Mutating a minibinder against a DUF1311 domain-containing protein

The target was a DUF1311 domain-containing protein from Hyphomicrobiales, and the sequence used may represent just one domain of it.

Target sequence: MRRLLPALALLPLPAFAQVAQEIDVDEIEYCLAEVGYTGPADPRRCIGFVADSCQDSGGAGSAADCMTREAAAWNEVAKRRVELLKQRSKQAVAEAVVASQDSWTRYRDAQCGATGEFFFQYSGSAAAEWQAKCLRDAAAERALLLDDWLTRSEDFVQ

The starting design was a minibinder of 91 residues: NERQERLVELLKELIRLLRRLRKEDFKRRRAGGKGGKGKDKIISPKEMRRFRKKLRRFAQRLENGEDEEELESEMEEALEVLEERRRRRRR

Folding the sequences together gives this model.
Amino acid sequence: MRRLLPALALLPLPAFAQVAQEIDVDEIEYCLAEVGYTGPADPRRCIGFVADSCQDSGGAGSAADCMTREAAAWNEVAKRRVELLKQRSKQAVAEAVVASQDSWTRYRDAQCGATGEFFFQYSGSAAAEWQAKCLRDAAAERALLLDDWLTRSEDFVQ
Amino acid sequence: NERQERLVELLKELIRLLRRLRKEDFKRRRAGGKGGKGKDKIISPKEMRRFRKKLRRFAQRLENGEDEEELESEMEEALEVLEERRRRRRR
Repeated sequence: MRRLLPALALLPLPAFAQVAQEIDVDEIEYCLAEVGYTGPADPRRCIGFVADSCQDSGGAGSAADCMTREAAAWNEVAKRRVELLKQRSKQAVAEAVVASQDSWTRYRDAQCGATGEFFFQYSGSAAAEWQAKCLRDAAAERALLLDDWLTRSEDFVQ
Repeated sequence: NERQERLVELLKELIRLLRRLRKEDFKRRRAGGKGGKGKDKIISPKEMRRFRKKLRRFAQRLENGEDEEELESEMEEALEVLEERRRRRRR
């Protein structure tokens, strides 16, 4: 199956995917910075920000697609927070944070997989949306928990 | 091919520049006790939101293979606007 694909094959998919993800991550980071600057505002206000922007931009994707994109962006935010915690922590703590992240990832996949299966039995057309929402909300809550740990770690620095 | 590679690089440069402006604006607001009138902002929150939406639209148009020549021109104009804002920030 050696076919010369049209112009679509000329776009380097990994480079484009990286750029699109950076835009999404930057939207989240900007929102979190604005919330932190204003004091007692709830950072959970930032959940949905990427998905709403994705749908507003006239993308071809469904609500589920846009929430899945936001989930990926929150997962990257969480990954960055894990890396910072590793850099600022003694080895035993860094290992515990990594182990916790690994366990959380398995839990997320199992729980959101179950969410998708549960809703598929009642509404196949909506199941993808419920699962995408689960993935997004779980990733956001995890990222925010790790961000809170970093904030508290600064309180202990002399 | 070459134009598409150019468009990807332009988009990357726009993202890097906007990220830099965001970080500098945030640093100033934390260091300067932001609560004033905002006369010293590099880019307003409204302008920042407008540029972020524009970047998302550029990415979508690039993915869709829309008019690449027009897209390139629009990206270059956006880059010039952001660079102008950076220059005004330097003192």

The site on the target was mostly helical. It ran from a hydrophobic patch (F16, V19, I23) through an acidic stretch (E22, D24, D26, E27, E29) to Y30, A33, E34 and Y37, with S53 and S57 nearby on another helical segment. The binder faced it with two helices and the loop between them. Every structure and binding effect described here was computed, not measured.

1. The first variant carried R56Q, in the binder's second helix. R56 had formed salt bridges with target D24 and E27, hydrogen-bonded to S53, and packed against I23, S53 and S57, though it also lay near the like-charged target R69. The binder bearing R56Q was predicted to engage the target less tightly than the starting design did. No reliable pose emerged, so the glutamine's contacts were unknown. Being shorter and neutral, it probably could not replace arginine's pairing with the acids.

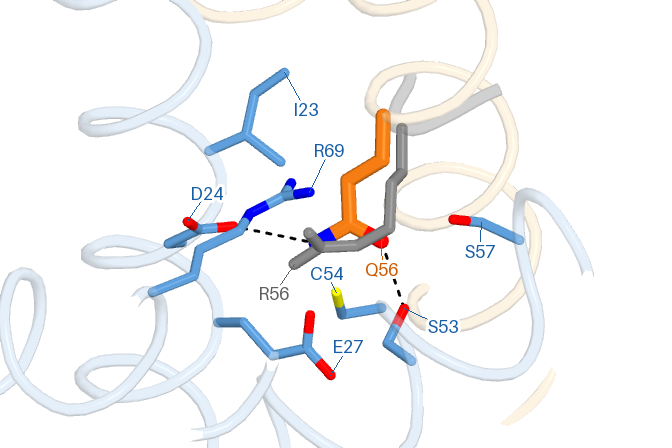
R56Q near target I23, D24, E27, S53 and R69, with the old side chain in gray, the new one in orange and the target's residues in blue. Here and below, any dashes link polar atoms that lie close in one sampled model; the text follows the consensus of the predictions, so the two can differ.

2. R29Q/R52K changed a residue in each binder helix. R29, in the first, had made a salt bridge with target E34 and leaned on Y37, while R52, in the second, had rested against target E27 and Y30. The modelled complex was weaker than that of the starting design, still the best design so far. Its arrangement was too uncertain to interpret. Glutamine gives up a charge and lysine lacks arginine's flat end for lying against a ring, but the loss could not be assigned to either.

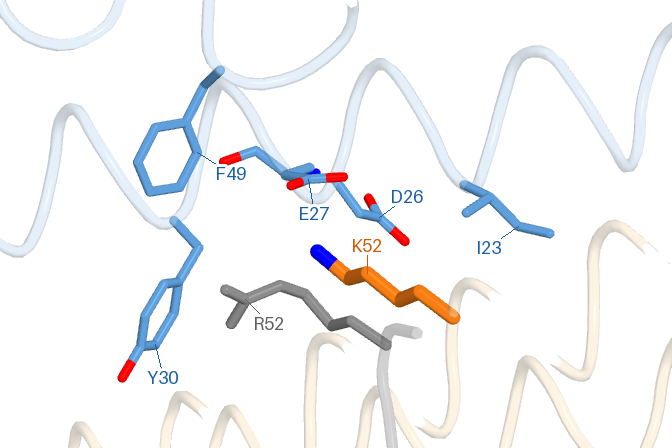
R52K beside target D26, E27 and Y30.

3. Q4L altered the start of the first helix, where the binder's glutamine had only grazed target L11. Against the best design so far, Q4L was computed to be about equivalent. The leucine packed against target A7 and L11, while binder K34 lost its contact with target Y37. Hydrophobic contact at this edge of the site apparently brought no net benefit, and the mutation was not kept.

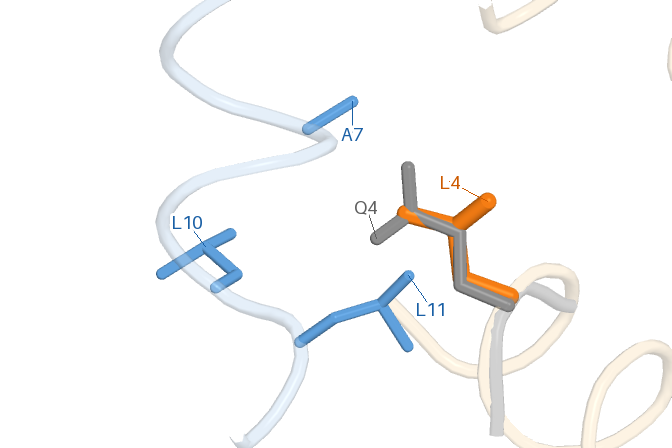
Q4L with target A7, L10 and L11.

4. G33F/R56Y introduced aromatic residues into the binder's loop and second helix. G33 had brushed target Y37, and R56 had paired with target D24 and E27. For G33F/R56Y, predicted binding was lower. The binder could not be placed with confidence. Removing the charge at position 56 was a plausible cause, as with R56Q, though replacing a flexible glycine may also have mattered.

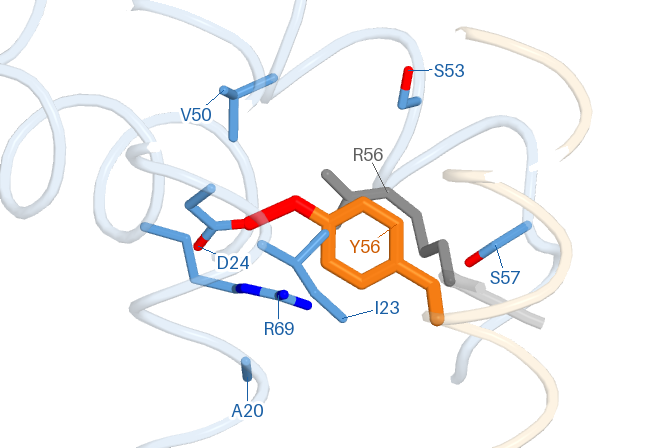
R56Y among target I23, D24, S53, S57 and R69.

5. R29A trimmed the binder arginine that had bridged to target E34 and packed against Y37. The R29A variant was expected to bind about as well as the best design so far, and it was not adopted. Alanine still touched Y37, although the salt bridge was gone, as was binder K34's contact with that tyrosine. This suggested that the bridge to E34 was dispensable.

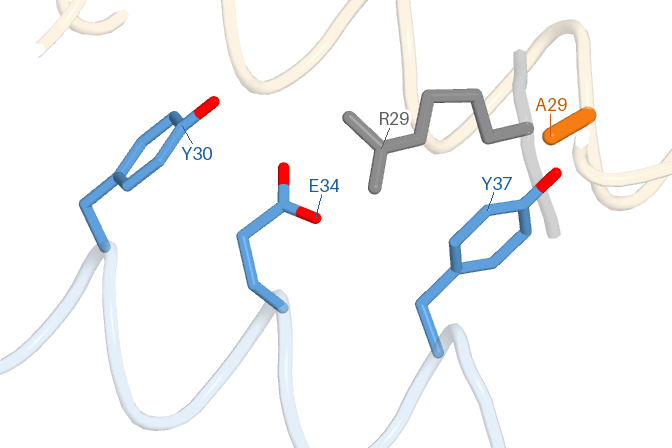
R29A near target Y30, E34 and Y37.

6. Q4S/K34R combined changes in the first helix and the loop. Binder Q4 had lain at the fringe of target L11, and K34 had packed against target Y37. The predicted outcome, relative to the best design so far, was a wash. Serine scarcely reached L11, and the new arginine held no lasting contact with the target. Neither position seemed to contribute much, and both mutations were dropped.

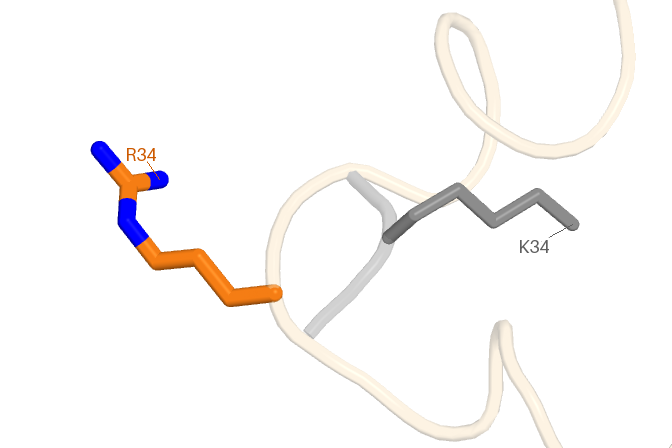
K34R, with the old binder laid onto the new pose and no target residue close enough to be drawn.

7. R57A shortened a second-helix residue that had made only glancing contact with target S57. The binder bearing R57A was predicted to engage the target about as tightly as the best design so far did. Alanine made no persistent contact, and binder K34 again left target Y37. Unlike its neighbour R56, this arginine appeared to do little for binding. The starting design stayed in place.

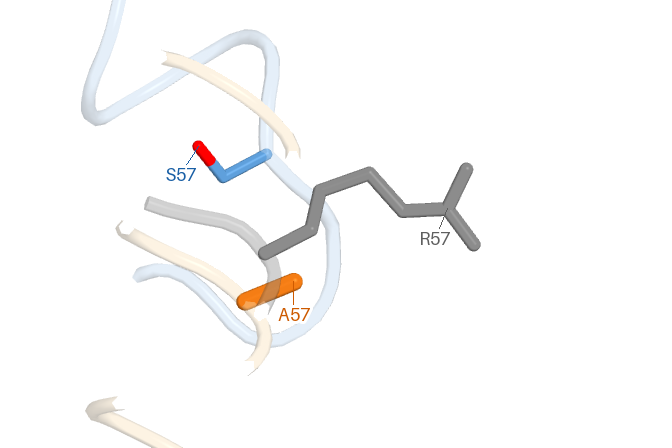
R57A and target S57.

8. F26W enlarged a ring in the binder's first helix that had sat against target A33. In the prediction, the F26W complex held together about as tightly as that of the best design so far. Tryptophan packed against target Y37 instead, binder R19 gained packing with target D26, and binder K34 lost Y37. The larger ring seemed merely to trade contacts, and it was not carried forward.

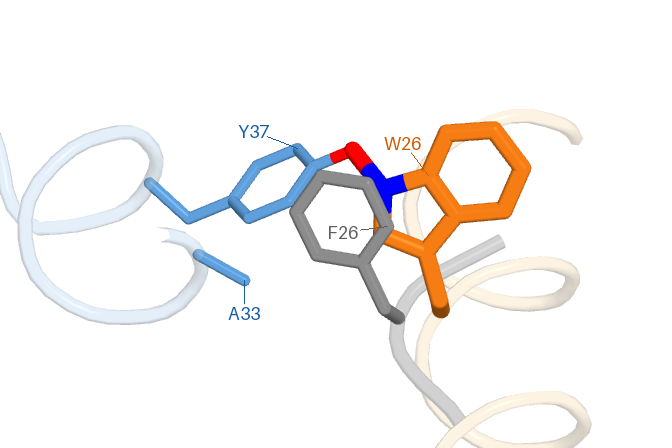
F26W with target A33 and Y37.

9. R52L/R56Y replaced a pair of arginines in the second helix. Binder R52 had lain against target E27 and Y30, and R56 had bridged to target D24 and E27. Compared with the best design so far, the variant was computed to be weaker, and it gave no trustworthy pose. Every variant lacking R56 had now fared worse, so its removal could have been enough to explain the result. The leucine's own effect remained unknown.

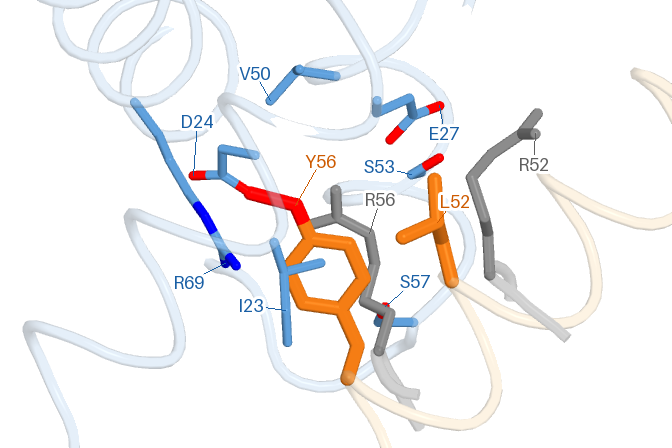
R52L/R56Y near target I23, D24, E27, S53 and S57.

10. R29E/L55K reversed a charge in the first helix and added one in the second. Binder R29 had contacted target E34 and Y37, while L55 had lightly touched target I23. For this pair, predicted binding was lower, and the modelling did not settle on a dependable pose. Glutamate might have been repelled by target E34, and lysine might have suited the hydrophobic I23 poorly, but these effects were not separated.

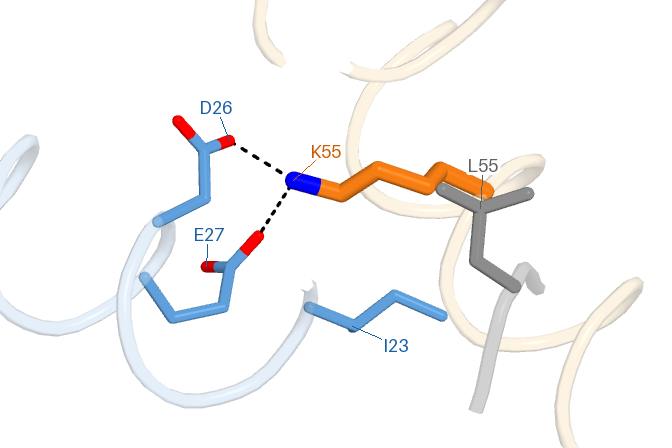
L55K near target I23, D26 and E27.

11. R29M placed methionine where the binder's arginine had met target E34 and Y37. The R29M variant was expected to bind more tightly than the starting design, and it became the best design so far. Methionine packed against Y37 without the salt bridge, and binder R19 gained packing with target D26. A long nonpolar side chain probably suited the tyrosine ring. That reading fitted alanine, which was small and merely tolerated, and the polar glutamine and glutamate, both tried only in pairs that fared worse.

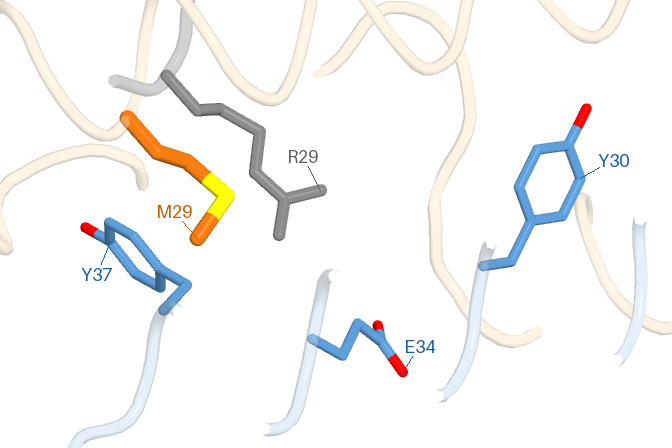
R29M near target Y30, E34 and Y37.

12. R52F was made on top of R29M. In that design, binder R52 had formed a salt bridge with target E27 and packed against Y30. The predicted outcome, with the best design so far as the comparison, was a large gain, and R52F was kept. Phenylalanine packed against target D26, E27 and Y30. Binder K53 also came to rest on target D56, and binder L55 on target I23. A flat ring probably covered Y30 and the carbon portions of the acidic side chains well, while R56 remained available to pair with E27. Lysine and leucine offered no such ring, though each had been tested alongside another mutation.

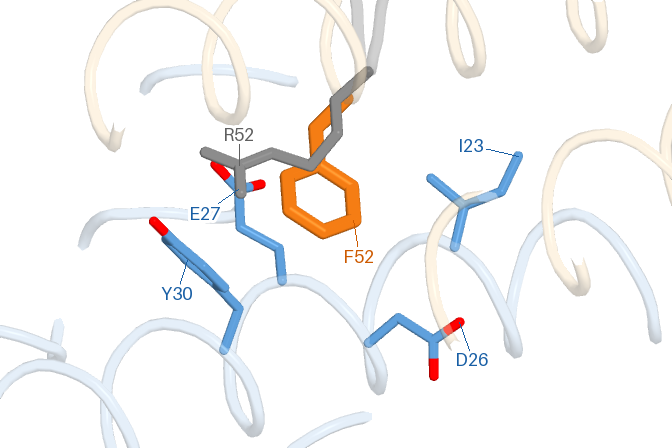
R52F with target I23, D26, E27 and Y30.

13. R22W/L55Y was added to the R29M/R52F design. Binder R22, in the first helix, had hydrogen-bonded to the backbone of target E29 and packed against E29 and Y30, while L55 had packed against target I23. The binder bearing both mutations was predicted to engage the target more tightly, and it became the best design so far. Tryptophan kept the packing with E29 and Y30 but not the hydrogen bond, and tyrosine only skimmed I23. Binder V8 gained contact with target A15, and binder A59 lost target F16. The broad tryptophan ring may have helped, but neither mutation was tested alone.

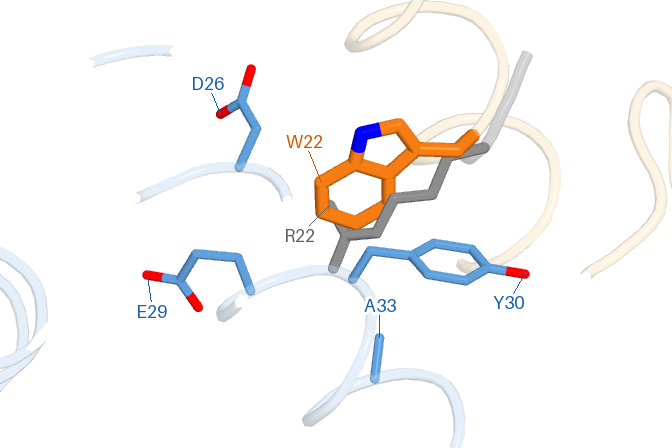
R22W beside target D26, E29, Y30 and A33.

14. Y55L/E63M restored the leucine and changed a residue farther along the second helix. Binder Y55 had hardly reached target I23, and E63 had rested against target F16. The modelled complex was about as tight as that of the best design so far, so Y55 and E63 stayed. Leucine regained the packing with I23, and methionine lay against F16 as glutamate had. This hinted that W22 mattered more than Y55 in the previous variant, although E63M could have masked a cost of the reversion.

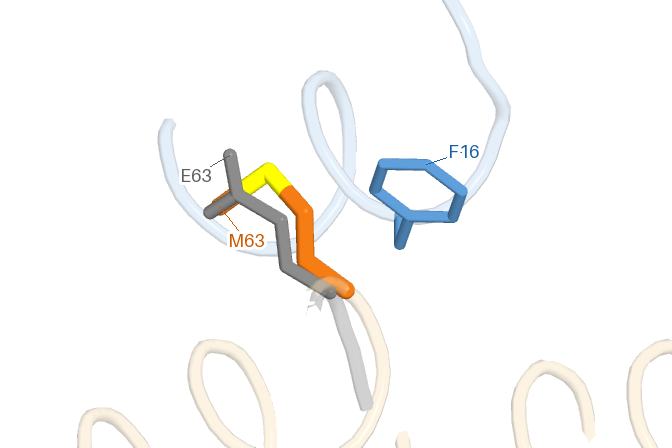
E63M and target F16.

15. S44A removed a hydroxyl group from the binder's loop, where the serine had made slight contact with target Y30. Against the best design so far, S44A was computed to be about equivalent and was not retained. Alanine had no stable contact with the target, and the backbone hydrogen bond from binder G36 to target Y37 disappeared. Neither interaction seemed essential.

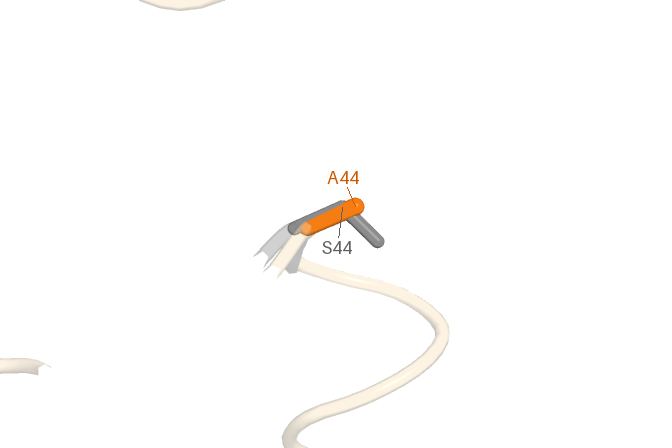
S44A, with no target residue close enough to be drawn.

16. F26E put an acid in place of the binder ring that had packed against target A33. For F26E, predicted binding was roughly steady, so phenylalanine stayed. Glutamate made only marginal contact with A33. Binder W22 gained packing with target D26 and binder R56 with target C54, while binder G36 lost its hydrogen bond to target Y37. Since both tryptophan and glutamate were tolerated, position 26 probably bore little of the load.

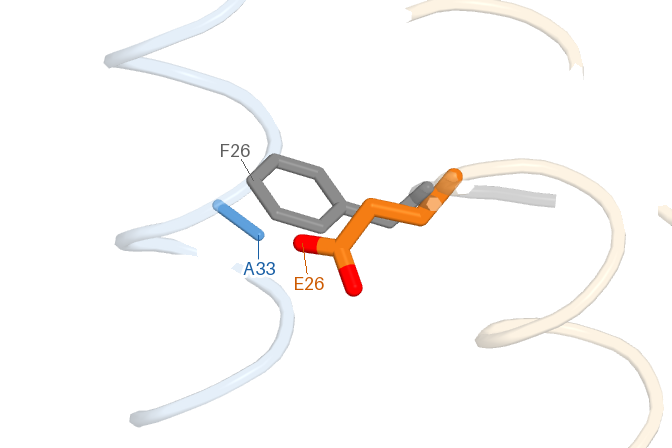
F26E and target A33.

The best design overall came from variant 13 and carried R22W/R29M/R52F/L55Y. It was predicted to bind far better than the starting design, with a confidently modelled interface.

Final sequence: NERQERLVELLKELIRLLRRLWKEDFKRMRAGGKGGKGKDKIISPKEMRRFFKKYRRFAQRLENGEDEEELESEMEEALEVLEERRRRRRR

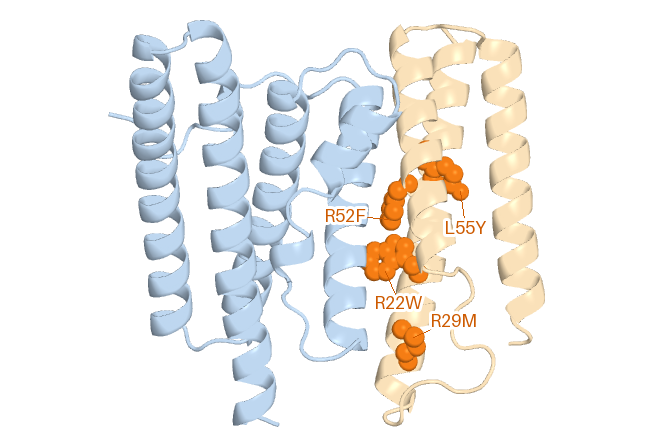
The whole final complex, with the target in pale blue, the binder in pale orange and the side chains that differ from the start as orange spheres.

Against this target, the predictions favored a positive charge at the acidic centre of the site and nonpolar packing on the tyrosines. They called for arginine at binder position 56, paired with target D24 and E27, phenylalanine at 52 against target Y30, and methionine at 29 against target Y37. Tryptophan at 22, also against Y30, had less direct support. The final model further relied on binder R19 bridging to target E22 and D26, binder L11, K12 and I15 covering target V19 and I23, and binder L62 lying on target F16, though none of these was mutated. Changes at binder positions 4, 26, 34, 44, 57 and 63 made little predicted difference. The predictions argued most clearly against replacing R56 and, more tentatively because they were tried only in pairs, against glutamine or glutamate at 29 and lysine at 52 or 55.